Side-chain swaps in a minibinder against a Streptomyces DUF4351 protein

The target is a DUF4351 domain-containing protein from Streptomyces.

Target sequence, possibly a single domain: MAVVGSYFPGRGTLVEETFLKGKAEGEVHSRVQGVLRVLEKRGITTPPETRARITDCTDLGTLDRWFDRAFTVSTTDELFAVEESDR

Starting 64-residue minibinder: PSDEEIDIILRAAKFLAEQVEKGNEFYMEYLIYKGFRLIKLRKKVSGENKEKIIKVLKRIAKLQ

All structures and outcomes here are computed predictions, and none comes from an assay.

Step 1 makes the swap L16→I in the binder's first helix, where leucine rests against target F71. It ranks better than the start and becomes the reference, the design that later swaps build on and are compared with. Isoleucine still meets F71, while binder I9, F15 and K34 gain contacts with target D68, R42 and F71, respectively. Branching closer to the backbone may let the neighbors settle more snugly.

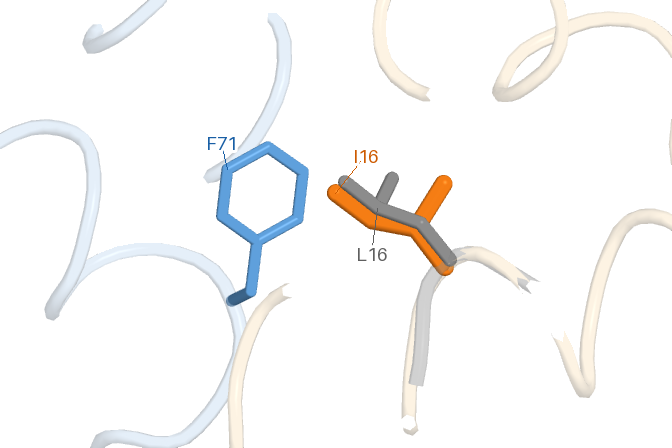
Binder L16→I beside target F71, with the old side chain gray, the new one orange and target residues blue. Here and below, any dashes link polar atoms that lie close in one sampled model; the text goes by what most predictions agree on, which may be fewer bonds.

Step 2 pairs E5→Q in the first helix with F26→V in the second. E5 has no lasting contact with the target, whereas F26 lies against target R37 and K41. The pair ranks far worse, and no binding arrangement is predicted reliably. Valine is probably too short to cover those long side chains, though the two swaps are not separated.

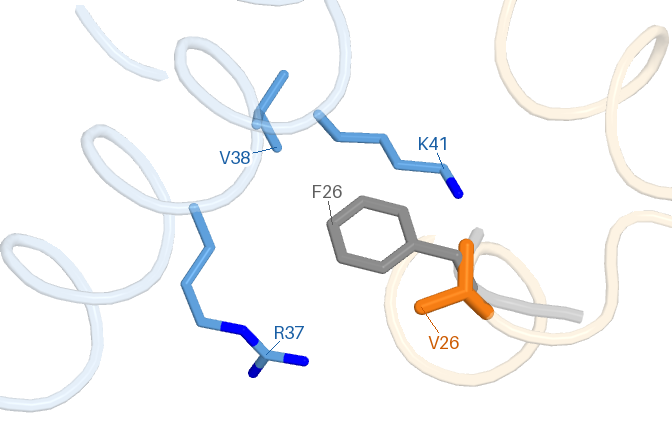
Binder F26→V with target R37, V38 and K41.

Step 3 combines R11→N, Y30→T and K34→F. Binder R11 only grazes target T72. On the second helix, Y30 contacts target V38, F67 and F71, and K34 touches F71 and forms a salt bridge with target D68. This ranks far worse, with the binder's placement uncertain. Losing both a well-packed ring and a charge pair is a plausible cause.

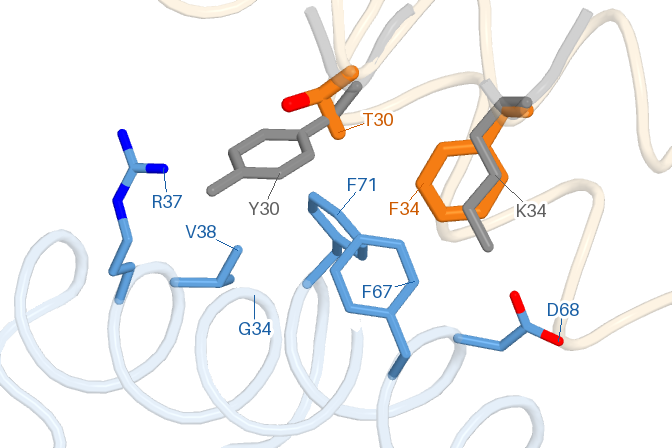
Binder Y30→T and K34→F with target residues including V38, F67, D68 and F71.

Step 4 tries Y27→R alone, replacing a second-helix ring that touches target K41 and F71. The design ranks far worse and cannot be placed with confidence. Arginine likely gives up aromatic packing against F71 while bringing a positive charge near K41.

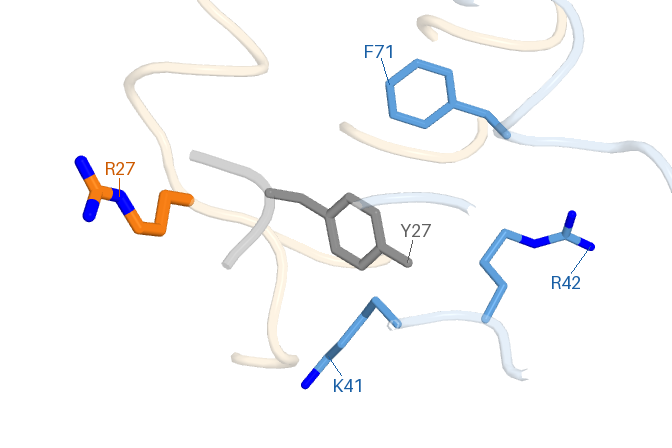
Binder Y27→R with target K41, R42 and F71.

Step 5 moves to the loop between those helices with N24→Y, where asparagine just brushes target K41. The result ranks far worse, and the modelled complex is unreliable. So faint a contact does not explain the drop, but perhaps the loop cannot accommodate a bulky ring.

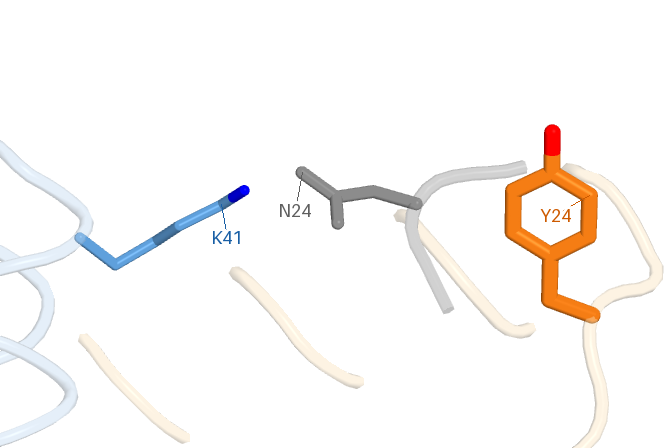
Binder N24→Y with target K41.

Step 6 is the single swap F26→Q. In the reference, this phenylalanine covers target R37, V38 and K41. Glutamine ranks far worse and leaves no dependable binding mode. The likely reason is that valine and the hydrocarbon stems of arginine and lysine form a greasy patch, better suited to a ring than to a polar amide.

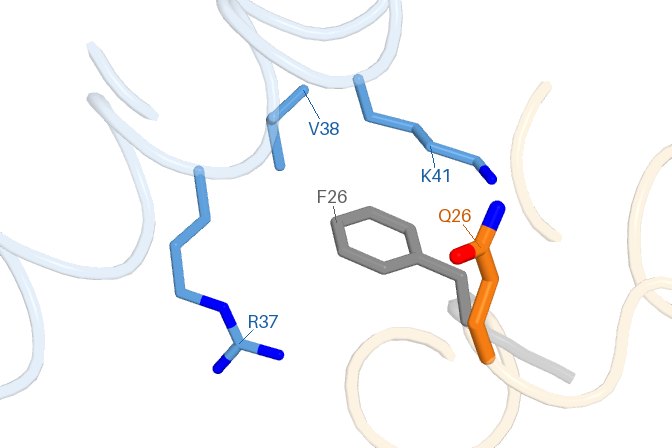
Binder F26→Q with target R37, V38 and K41.

Step 7 makes three swaps on the second helix: E29→Q, Y33→H and R37→K. E29 has no regular target partner, Y33 hydrogen-bonds to target R31 and leans on R31 and F67, and the binder's R37 pairs with target D68. Together they rank better, and all three enter the reference. K37 keeps the salt bridge, neither Q29 nor H33 holds a steady contact, and binder I9 loses its packing against D68. These contacts do not explain the gain.

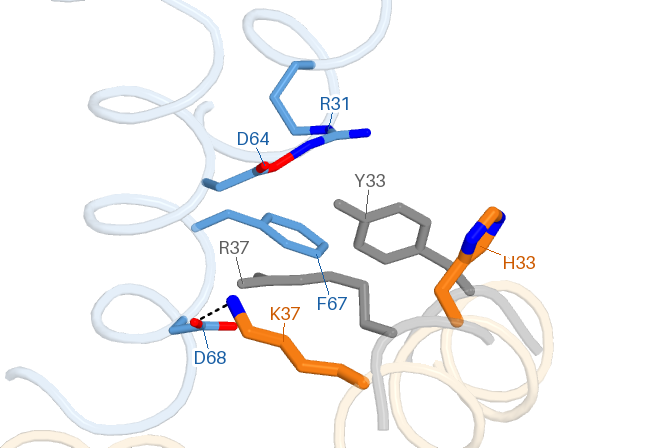
Binder Y33→H and R37→K with target R31, D64, F67 and D68.

Step 8 brings I16→L, F26→Y and K37→Y. Beforehand, I16 touches target F71, F26 covers target R37, V38 and K41, and K37 bridges to target D68. The variant ranks far worse. It also docks differently: L16 meets target F67, Y37 has no steady partner, and Y26 lies against target H29, S30 and Q33, hydrogen-bonding to the backbone of the first two. The added hydroxyl or the missing salt bridge may disfavor the earlier arrangement.

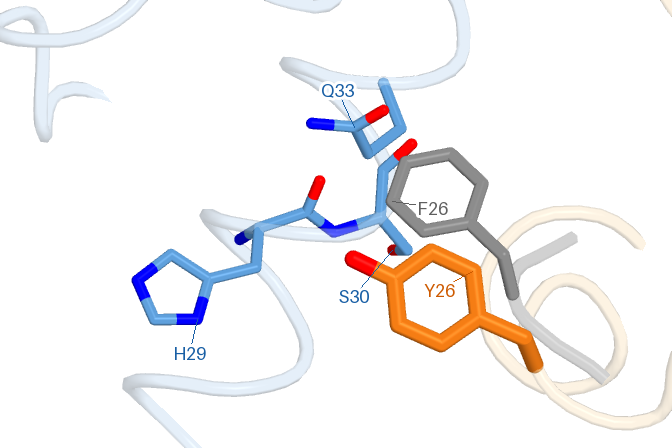
Binder F26→Y with target H29, S30 and Q33.

Step 9 changes the first helix with I9→M and I16→F. I9 is only marginally in contact with target D68, while I16 sits against target F71. The ranking is far worse, with no trustworthy placement. Phenylalanine may crowd a space that accepts leucine or isoleucine, although methionine could contribute.

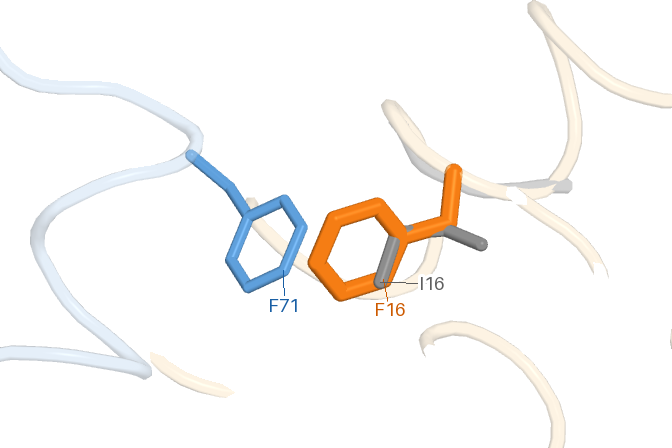
Binder I16→F with target F71.

Step 10 applies F26→Y and K37→Y while keeping I16, so it alters the ring over target R37, V38 and K41 and a salt bridge to target D68. It too ranks far worse, and the binder's position is unresolved. This pair is therefore harmful even without the leucine of step 8, though either tyrosine could be responsible.

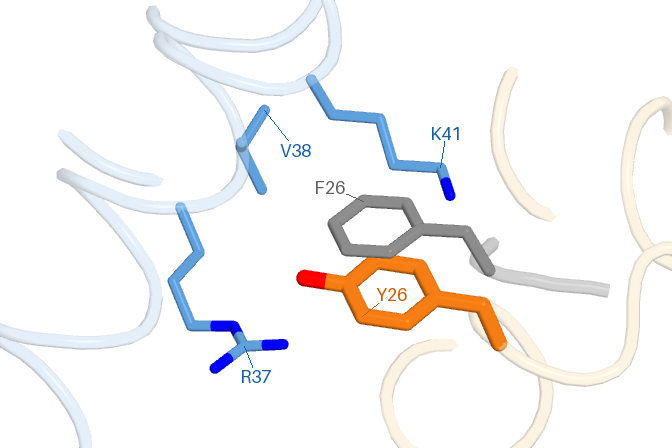
Binder F26→Y with target R37, V38 and K41.

Step 11 tests I8→E, R11→Y and N24→D. On the first helix, I8 lies along target D68 and R69, while R11 and N24 skim target T72 and K41, respectively. The combination ranks far worse. Yet E8 forms a salt bridge with R69, D24 forms one with K41, Y11 rests on T72, and binder H33 hydrogen-bonds to target R31 and D64. Meanwhile, binder F15 loses target R42 and binder K34 loses target F71. Exposed polar pairs compete with water and may not repay the lost packing.

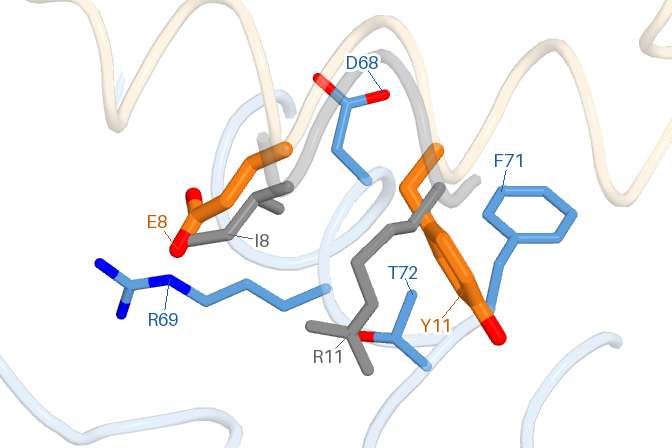
Binder I8→E and R11→Y with target D68, R69, F71 and T72.

Step 12 groups I8→E, A12→S and K37→Y. I8 contacts target D68 and R69, A12 tucks against target F71, and K37 pairs with D68. This set ranks far worse, and no convincing complex emerges. Adding an acid near D68 while removing a lysine probably spoils the charge match, and serine may be too polar beside F71.

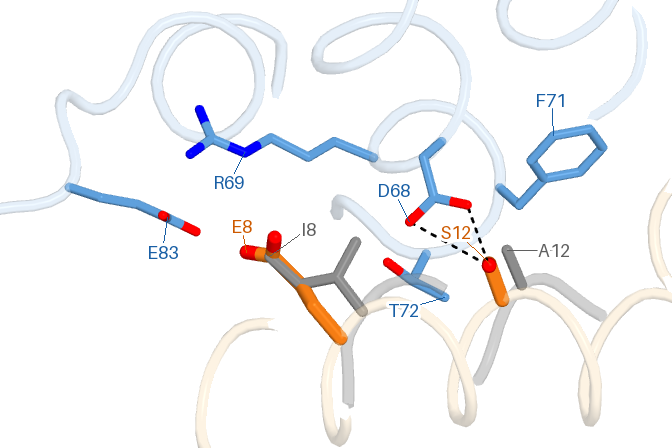
Binder A12→S and I8→E with target D68, R69, F71, T72 and E83.

Step 13 couples N24→E in the loop with G35→A in the second helix. N24 makes glancing contact with target K41, and G35 has no consistent target contact. The design ranks better and takes over as the reference. E24 now forms a salt bridge with K41, while A35 stays off the interface and may stabilize its helix. Either could help, and the similar bridge from D24 was not enough to rescue step 11.

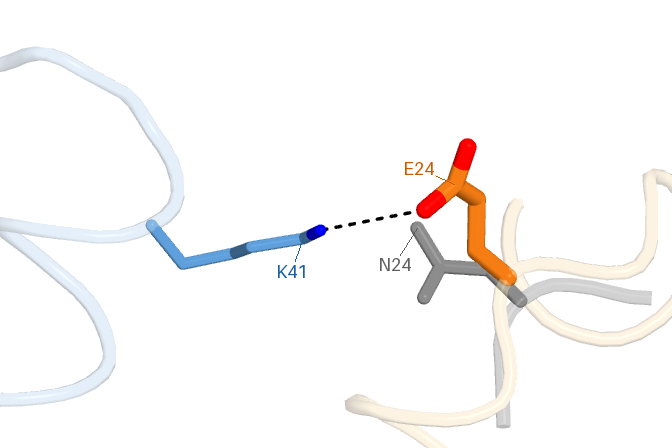
Binder N24→E with target K41.

Step 14 introduces E5→N, F26→D and Y27→V. E5 scarcely reaches target E83, but F26 and Y27 between them cover target R37, V38, K41 and F71. The outcome is a far worse ranking and an uncertain docking. Aspartate might seem a match for the basic residues here, but charge apparently cannot replace two rings.

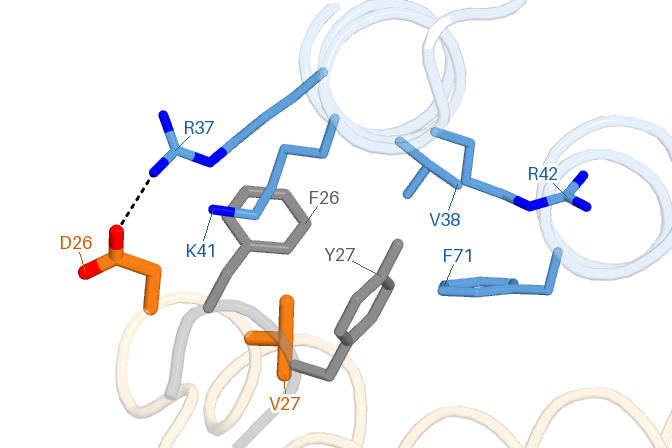
Binder F26→D and Y27→V with target R37, V38, K41, R42 and F71.

Step 15 uses I8→E, K34→F and K37→Y. All three old residues contact target D68, the lysines through salt bridges, with I8 also touching target R69 and K34 touching target F67 and F71. The design ranks far worse, and the binder moves elsewhere. E8 pairs with the target's R11 and touches its L14, F34 meets target V15, T18 and F19, and Y37 meets target T18 and K21. Leaving D68 without either lysine probably undermines the original site.

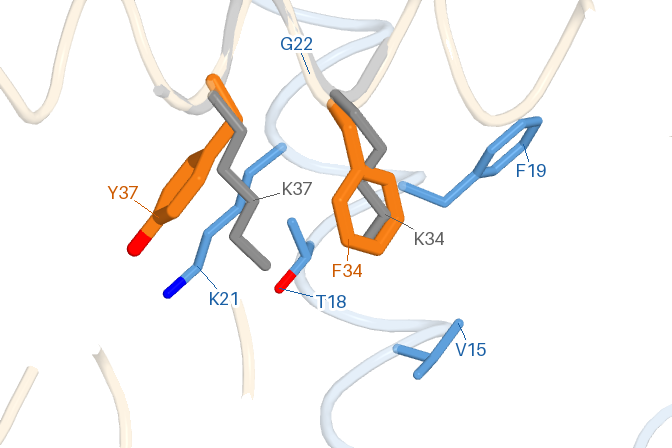
Binder K34→F and K37→Y with target V15, T18, F19, K21 and G22.

Step 16 restores two starting residues through I16→L and Q29→E. I16 contacts target F71, and Q29 has no stable target partner. This ranks worse. L16 still touches F71 and E29 remains unengaged, but binder A12, H33 and K34 lose the contacts they have in the reference with target D68, F67 and F71, respectively. The K34 loss mirrors step 1, which points to position 16 without excluding position 29.

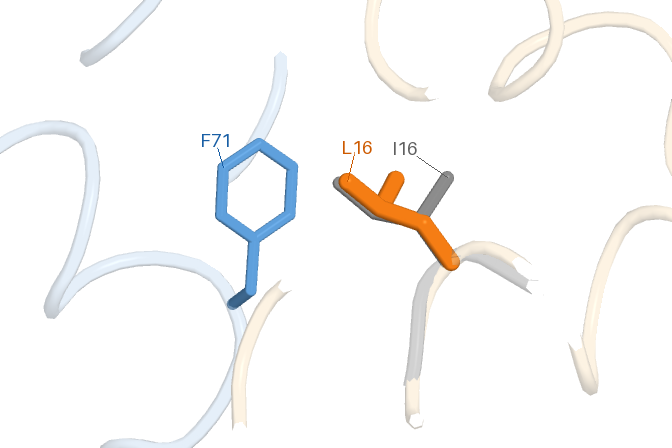
Binder I16→L with target F71.

Step 17 makes F26→D, Y30→H and K34→N. F26 lies over target R37, V38 and K41, Y30 over V38, F67 and F71, and K34 touches both target phenylalanines while bridging to D68. The trio ranks far worse. In a changed orientation, D26 touches target G26 and makes a backbone hydrogen bond with target S30, binder H30 contacts target R31 and F67 and hydrogen-bonds to D64, and N34 has no persistent contact. Smaller polar residues presumably cannot cover the hydrophobic patch.

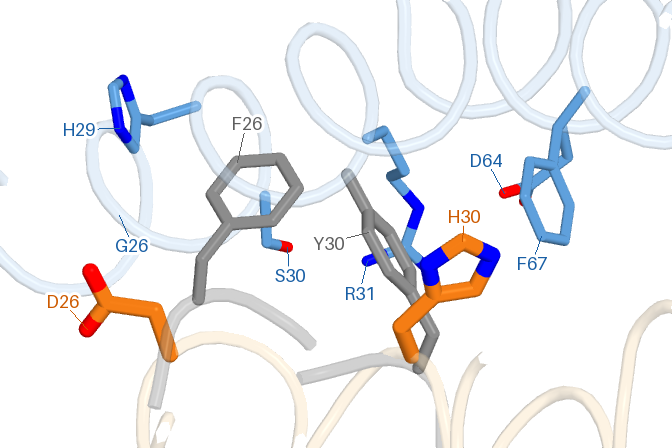
Binder Y30→H and F26→D with target G26, H29, S30, R31, D64 and F67.

The best design overall is the reference from step 13, carrying L16→I, N24→E, E29→Q, Y33→H, G35→A and R37→K. It ranks far better than the start, and its interface is predicted with confidence.

Its sequence is: PSDEEIDIILRAAKFIAEQVEKGEEFYMQYLIHKAFKLIKLRKKVSGENKEKIIKVLKRIAKLQ

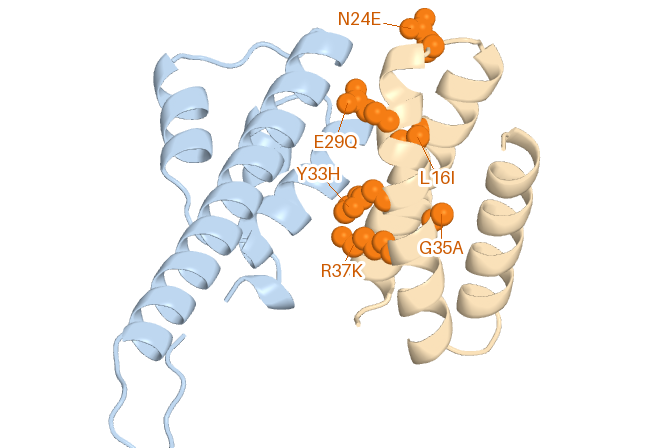
The whole final complex, with the target pale blue, the binder pale orange and side chains that differ from the start as orange spheres.

For this target, the predictions favor hydrophobic cover over V38, F67 and F71, flanked by matching charges. On the binder's second helix, that means aromatic rings at F26, Y27 and Y30, with single swaps supporting the first two. The first helix adds nonpolar I8 against target D68 and R69, and surrounds target F71 with small A12, aromatic F15 and I16, where isoleucine is preferred to leucine. Binder H33 also touches target F67.

The favored charges are positive at binder positions 34 and 37, facing target D68, and glutamate at position 24, facing target K41, although that evidence comes from combined swaps. The predictions argue against small or polar replacements for the central rings, tyrosine at position 24, and combinations that remove the lysines or put an acid at position 8. New salt bridges and hydrogen bonds look worthwhile only when the existing packing survives.